Side-chain swaps in a minibinder against an AMMECR1 domain-containing protein

The target is an AMMECR1 domain-containing protein from Oceanithermus.

Target sequence: MKEDLLNHEEKRALLDVAESAIENALNGGPLAPPPLADLPRRLAQPGASFVTLTQGGRLRGCIGSLEPQRPLAEDTHHNALAAAFRDPRFPPLSPSEWPGTEVEVSVLSPPKPLLYENLDDLLRKLAPGMGLVLEHPRGRATYLPQVWEQLPDPELFLTSLARKAGLSPAVYTDPATRLLHYTVDKFTHDDLT

Starting minibinder sequence: MLREILRFENKEDPSDWLEFYEDDDGTIYVLDENLQVFKFKNLRAARRYFKLQLKNYKEVKVR

Co-folded model of the target and the binder:
Amino acid sequence: MKEDLLNHEEKRALLDVAESAIENALNGGPLAPPPLADLPRRLAQPGASFVTLTQGGRLRGCIGSLEPQRPLAEDTHHNALAAAFRDPRFPPLSPSEWPGTEVEVSVLSPPKPLLYENLDDLLRKLAPGMGLVLEHPRGRATYLPQVWEQLPDPELFLTSLARKAGLSPAVYTDPATRLLHYTVDKFTHDDLT
Amino acid sequence: MLREILRFENKEDPSDWLEFYEDDDGTIYVLDENLQVFKFKNLRAARRYFKLQLKNYKEVKVR
């Protein structure tokens, strides 16, 4: 049916968009995203992405969009700039840092209902790398997929998410609870031959 | 220039927090203790997204 995942050409192009955005900003080059006509058609479609920068395996910046509101390539271009220069956790990226900086792009699927019969079924259906949205009349919270790196245990992931919403873990057996999930397709140049 | 404009802490657990940053064009970046960063067009959009969650938080002074 609809393709949610990018092929190797599309991933390469999107990584190049992210890297060119940062490189151009550092070197005084073009500030606008590349023309959509020069890119694979899939990248002109609405999409939500995150750009993650690391240096020596350590986080250096990570900014992304929650919902698809603009062409995926444009979203990735702007989020690359934000990750490099607008992440509140870090100073703006300097030119001397760029050679040691690695770029990862993550493309988010639209959220879908996650249906489950009971807590044991929910735990079996969770997979590392899922984002979750917990919705209940008394509270709401969202964990993006990267939280799995800090909370790899599914039971702790669920307990922490409920607490963030101001709810007890018993919420997952409450009929008023709705869970939504989404996945991320993340890639670096090393992931591509 | 990005500046912190709001901070919220969970009423039951101050280590669970949200920080709101505003850029010069009004773009809002929300950072939490799990290093999640949520990007919003403006403050209204950010507040709408977190409205239900923030019921369990108190606003604290930005430092």
């Amino acid at each position: 049916m609809k393709e949610d995942l990018l092929n190797h050409e599309e991933k390469r192009a999107l990584l190049d968009v992210a890297e060119s955005a940062i490189e151009n900003a550092l070197n005084g080059g073009p500030l606008a995203p590349p023309p959509l006509a020069d890119l694979p058609r899939r990248l002109a479609q609405p999409g939500a992405s995150f750009v993650t920068l690391t240096q020596g395996g350590r986080l250096r910046g990570c900014i992304g969009s929650l919902e698809p509101q603009r062409p995926l390539a444009e979203d990735t271009h702007h989020n690359a700039l934000a990750a490099a220069f607008r992440d509140p956790r870090f100073p703006p990226l300097s030119p001397s840092e760029w050679p040691g900086t690695e770029v990862e792009v993550s493309v988010l699927s639209p959220p879908k209902p996650l249906l489950y019969e009971n807590l044991d079924d929910l735990l079996r259906k969770l997979a590392p790398g899922m984002g979750l949205v917990l919705e209940h009349p008394r509270g709401r919270a969202t964990y993006l997929p990267q939280v799995w790196e800090q909370l790899p245990d599914p039971e702790l992931f669920l307990t922490s998410l409920a607490r963030k919403a101001g709810l007890s873990p018993a919420v997952y057996t409450d009929p008023a609870t709705r869970l939504l999930h989404y996945t991320v397709d993340k890639f670096t140049h090393d992931d591509l031959t | 220039m990005l500046r912190e404009i709001l901070r919220f802490e969970n009423k039951e657990d101050p280590s669970d927090w949200l920080e709101f940053y505003e850029d010069d064009d009004g773009t809002i970046y929300v950072l939490d203790e799990n290093l999640q960063v949520f990007k919003f067009k403006n403050l209204r959009a950010a507040r709408r997204y977190f409205k239900l969650q923030l019921k369990n938080y108190k606003e604290v002074k930005v430092r």

Every structure and every effect on binding described here is a computational prediction, not a measurement.

(1) As a variant of the starting design, Phe38Met is predicted to be a weaker binder. Phe38, on the binder's fourth strand, rests against target Leu66 and Leu144. With methionine there, the model cannot place the binder reliably, so the new contacts are unknown. A rigid ring may fit between these leucines better than a flexible chain. The starting sequence remains the working design.

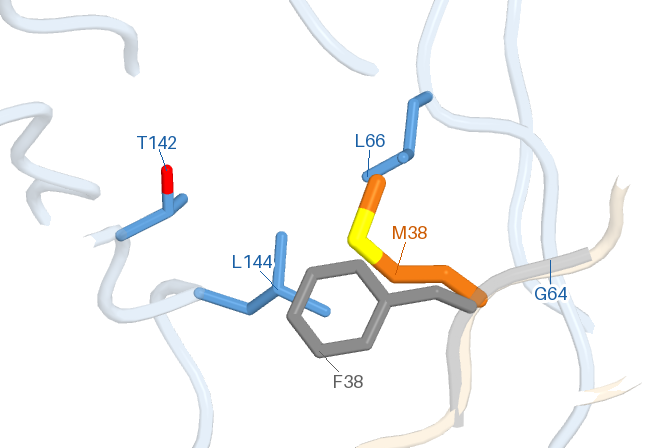
Phe38Met laid onto the earlier design's pose near target Leu66 and Leu144, with the old side chain gray, the new one orange and target residues blue. Each close-up shows one of several predicted models, with close polar atoms joined by dashes; the text follows the consensus of the predictions, so the two can differ.

(2) The modelled interface for Asp16Ile is likely far better than that of the working design. Asp16, in a binder loop, forms a salt bridge with target Lys164. Isoleucine instead lies against both Arg163 and Lys164, and binder Asn10 gains a hydrogen bond to the backbone of target Arg163. Arginine and lysine carry their charges on long hydrocarbon stems, which probably offer isoleucine a useful surface. The swap is carried forward.

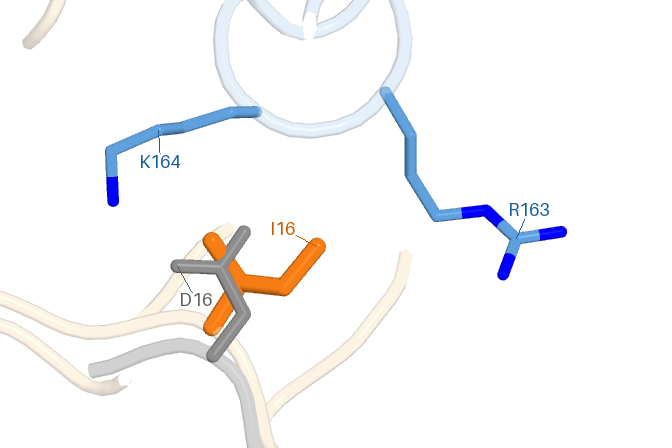
Asp16Ile beside target Arg163 and Lys164.

(3) For Val37Ile + Asn56His, the model expects binding to fall sharply. Val37, on the binder's fourth strand, contacts target Ile63 and Arg89. Asn56, in the binder's helix, touches target Gly166 and hydrogen-bonds to the backbone at Arg138 and Ala165. The variant has no dependable bound arrangement. Either larger side chain could disturb a close fit, but their effects cannot be separated. Neither is kept.

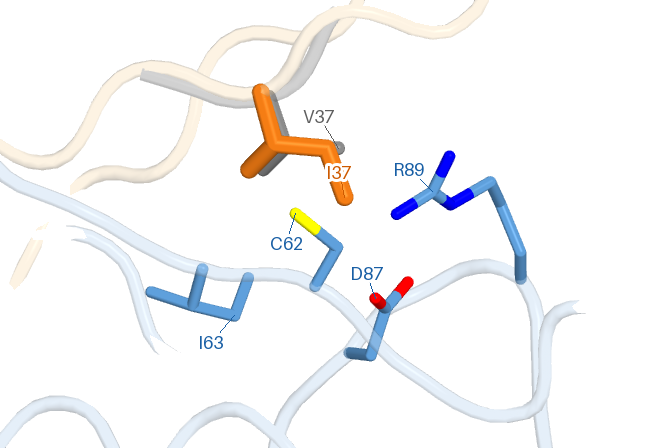
Val37Ile laid onto the earlier design's pose near target Cys62, Ile63, Asp87 and Arg89.

(4) Once Val37Ala + Asn56Ile is in the sequence, predicted affinity is much lower. Ala37 only grazes the target patch around Ile63 and Arg89. Ile56 touches target Ala165, but its side chain cannot make asparagine's hydrogen bonds. Binder Asn10 and Asn34 also lose their bonds to target Arg163 and Gln150, respectively. Together with the previous variant, this suggests that valine's size, asparagine's bonding or both matter. The working design is unchanged.

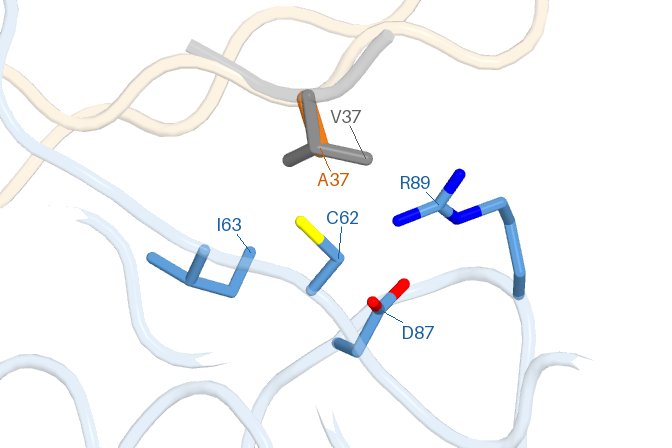
Val37Ala with target Cys62, Ile63, Asp87 and Arg89.

(5) As a variant of the working design, Gln36Arg + Leu52Phe is predicted to bind far more weakly. Gln36, on the binder's fourth strand, hydrogen-bonds to the target backbone at Thr142 and Leu144 and leans on Leu144 and Val147. Leu52, in the binder's helix, meets target Gly139 and Arg140. No trustworthy complex emerges after the swaps. A positive charge may suit the nonpolar patch poorly, or phenylalanine may crowd the helix contact. Both are set aside.

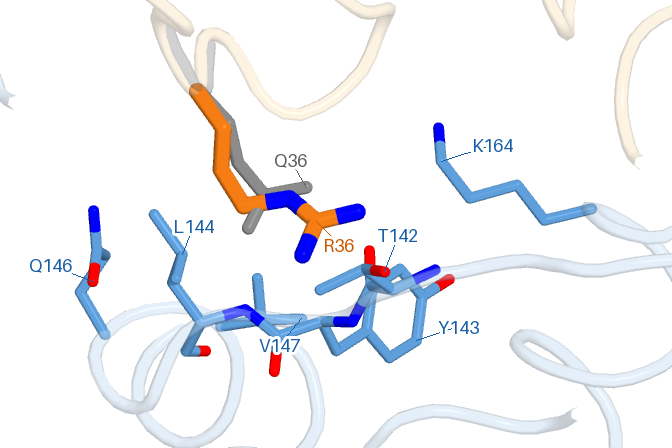
Gln36Arg laid onto the earlier design's pose near target Thr142, Leu144, Val147 and Lys164.

(6) The computed interface for Leu52Asp + Gln53Glu is likely worse than the working design's. Both binder helix positions still touch target Arg140, and Glu53 adds a salt bridge to it. However, Asp52 lacks leucine's contact with target Gly139, and binder Asn10 loses its bond to target Arg163. The new charge pair apparently does not make up for what is lost, and the swaps are dropped.

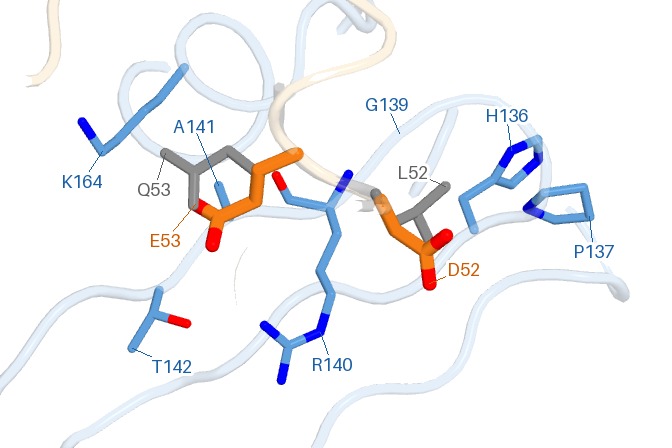
Leu52Asp + Gln53Glu near target Gly139, Arg140 and Ala141.

(7) For Asp32Asn + Gln36Leu, binding is expected to rise. Asn32, on the binder's third strand, gives up aspartate's salt bridge and scarcely reaches target Lys164. Leu36 loses glutamine's hydrogen bonds but stays against target Leu144. Elsewhere, binder Val37 gains a backbone-to-backbone hydrogen bond with target Gly64, while binder Phe38 and Asp13 gain contacts with target Phe50 and Arg163, respectively. The fourth strand may be seating better, although neither swap can be credited alone. Both enter the working design.

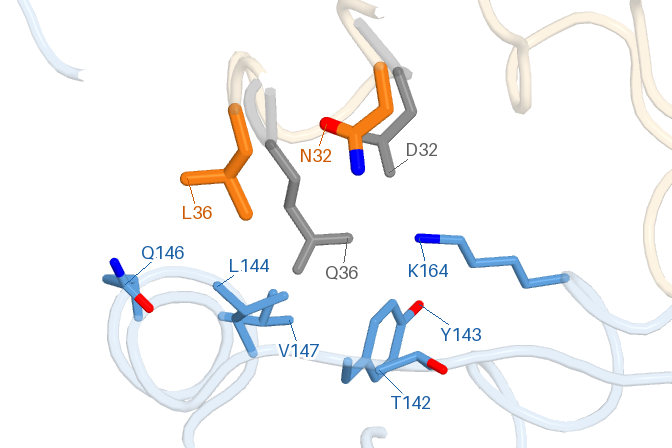
Asp32Asn + Gln36Leu near target Thr142, Leu144, Val147 and Lys164.

(8) With Asn34Asp in the sequence, computed affinity is far lower. Asn34, in a binder loop, touches target Val147 and hydrogen-bonds to Gln150. Aspartate trades these contacts for a salt bridge with target Lys164. A neutral amide can donate a hydrogen bond and is less costly to remove from water than a carboxylate, which may explain the preference. Asn34 stays.

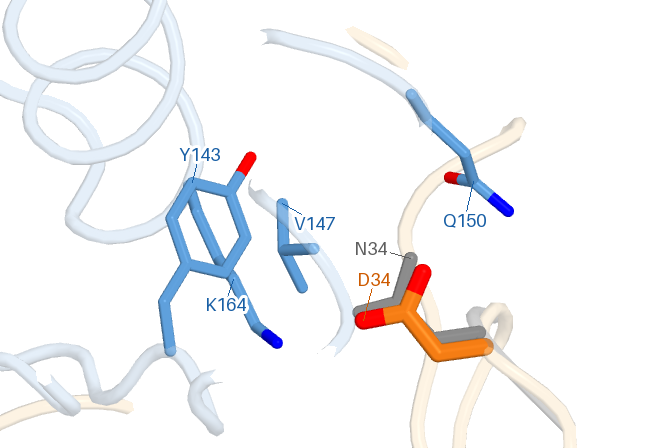
Asn34Asp with target Tyr143, Val147, Gln150 and Lys164.

(9) The Tyr49Lys variant is predicted to be a much weaker binder than the working design. From the binder's helix, Tyr49 lies against target Leu66 and Glu67 and hydrogen-bonds to Thr142. The lysine variant cannot be positioned with confidence. Tyrosine offers a broad ring tipped with a hydroxyl, a combination that lysine probably cannot replace. Tyr49 is retained.

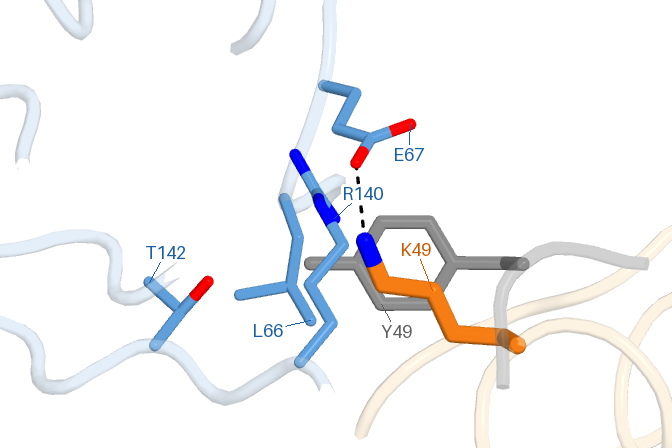
Tyr49Lys with target Leu66, Glu67, Arg140 and Thr142.

(10) The modelled interface for Glu33Arg is likely far worse than that of the working design. Glu33, in a binder loop, forms a salt bridge with target Lys164, and the model finds no convincing complex with arginine in its place. Reversing the charge plausibly turns attraction into repulsion. The working design keeps Glu33.

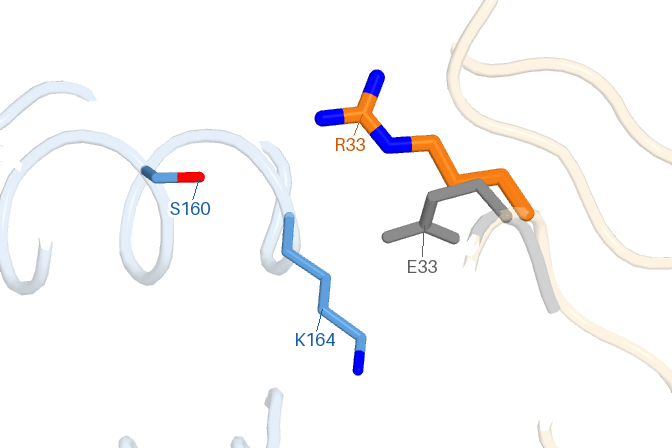
Glu33Arg beside target Ser160 and Lys164.

(11) For Arg48Glu + Leu52Glu, the model expects binding to fall. Position 48 of the binder's helix makes no lasting target contact with either side chain, and Glu52 touches target Arg140 as leucine does. The contacts therefore do not explain the decline, though it echoes the earlier variant with an acid at position 52. Neither swap is adopted.

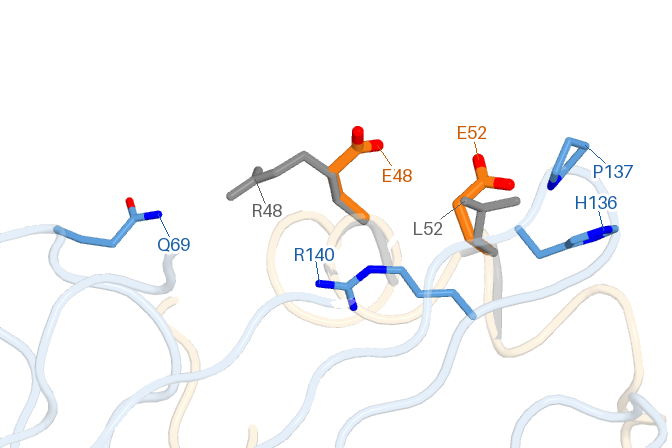
Arg48Glu + Leu52Glu with target Gln69, His136, Pro137 and Arg140.

(12) Once Leu2Gln + Arg48Tyr is in the sequence, predicted affinity is essentially unchanged. Leu2, near the binder's amino terminus, rests on target Arg86 and Pro88. Glutamine loses the proline contact but stays against Arg86 and hydrogen-bonds to its backbone, while binder Tyr29 picks up Pro88. Tyr48, like the arginine it replaces, has no consistent target partner. The gains and losses seem to cancel, and the working design stays as it is.

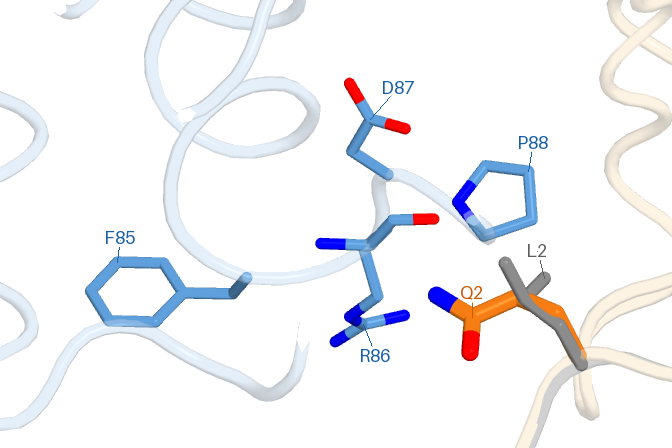
Leu2Gln with target Phe85, Arg86, Asp87 and Pro88.

(13) As a variant of the working design, Leu35Gly + Lys39Thr is predicted to be a stronger binder. Both positions lie on the binder's fourth strand. Position 35 bonds to target Arg89 through its backbone, which glycine still does. Thr39 keeps lysine's contact with target Ile63 and backbone pairing with Gly64, and adds a contact with His78 and a backbone hydrogen bond to Gln69. It also removes a positive charge from beside target Arg70. Binder Asn34 and Lys41 gain hydrogen bonds to target Lys164 and Gln69, respectively. Relief of repulsion may contribute, but the gain belongs to the pair, and both swaps are carried forward.

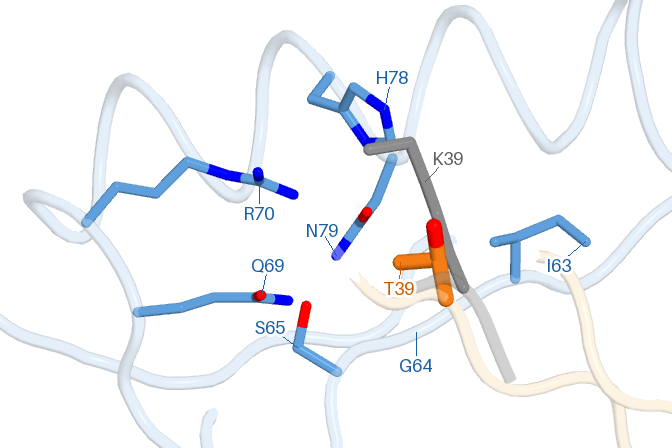
Lys39Thr near target Ile63, Gly64, Gln69, Arg70 and His78.

(14) The computed interface for Asn32Tyr is likely worse than the working design's. Binder Asn32 only brushes target Lys164, whereas tyrosine presses against it. At the same time, binder Asn34 loses its hydrogen bonds to target Gln150 and Lys164. The bulky ring appears to gain its contact at a neighbour's expense, and Asn32 is retained.

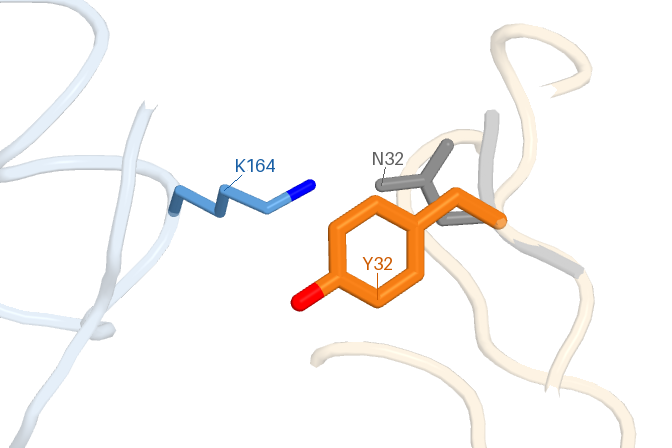
Asn32Tyr beside target Lys164.

(15) For Phe38Met + Lys55Met, the model expects binding to hold about level. Met38 keeps phenylalanine's contact with target Leu66 but loses Phe50 and Leu144, while binder Leu36 now reaches Phe50. In the binder's helix, Met55 exchanges lysine's hydrogen bond to the target Pro137 backbone for contact with Arg138. Binder Glu33 loses its salt bridge and Asn34 its hydrogen bonds. Phe38Met alone fared worse in variant 1, so Met55 or the swaps adopted since may compensate, but the contacts do not settle which. The pair is not kept.

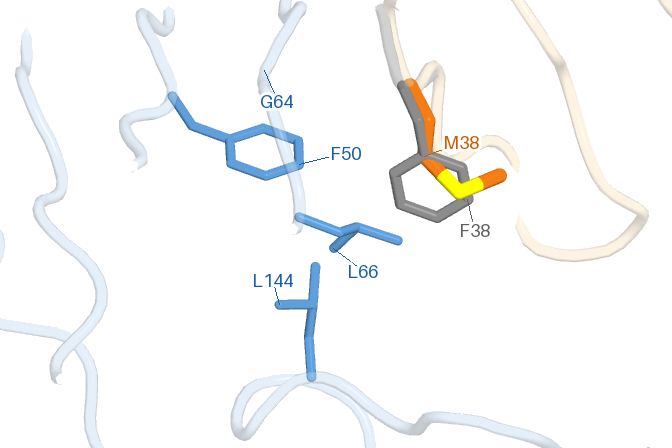
Phe38Met with target Phe50, Gly64, Leu66 and Leu144.

The best design overall is variant 13, which carries Asp16Ile + Asp32Asn + Leu35Gly + Gln36Leu + Lys39Thr. Its interface is modelled with confidence, and it is predicted to bind far better than the starting design.

Final sequence: MLREILRFENKEDPSIWLEFYEDDDGTIYVLNENGLVFTFKNLRAARRYFKLQLKNYKEVKVR

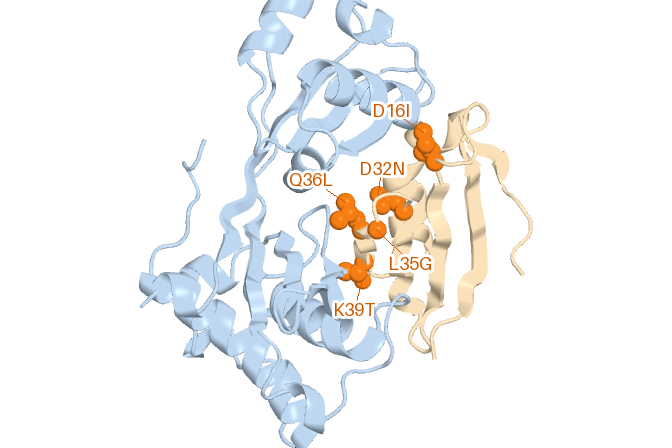
The whole final complex, with the target pale blue, the binder pale orange and side chains that differ from the start shown as orange spheres.

The predictions favor a binder whose fourth strand pairs with the target backbone at Gly64 and presents uncharged side chains: Leu36 against target Leu144, Val37 against Ile63, and a compact Thr39 in place of a positive charge near Arg70. Binder Phe38 covers target Phe50, Leu66 and Leu144, although methionine is tolerated in one combination. Binder position 35 can do its work through the backbone alone.

Around target Arg163 and Lys164, the favored binder residues are a hydrophobic Ile16, an acidic Glu33 and small neutral amides at 32 and 34. In the binder's helix, the predictions favor keeping aromatic Tyr49 and, on the less direct evidence of paired swaps, aliphatic Leu52 and hydrogen-bonding Asn56. Binder positions 2 and 48 appear more forgiving.

The predictions argue against a bulky ring at binder position 32, a positive charge at 33 or 49, and an acid at 34. Paired swaps also cast doubt on arginine at 36, a change of size at 37, and an acid or phenylalanine at 52. Although this target surface is rich in arginine and lysine, an added salt bridge does not by itself improve predicted binding. The favored designs combine selected charge pairs with close nonpolar packing and backbone hydrogen bonds.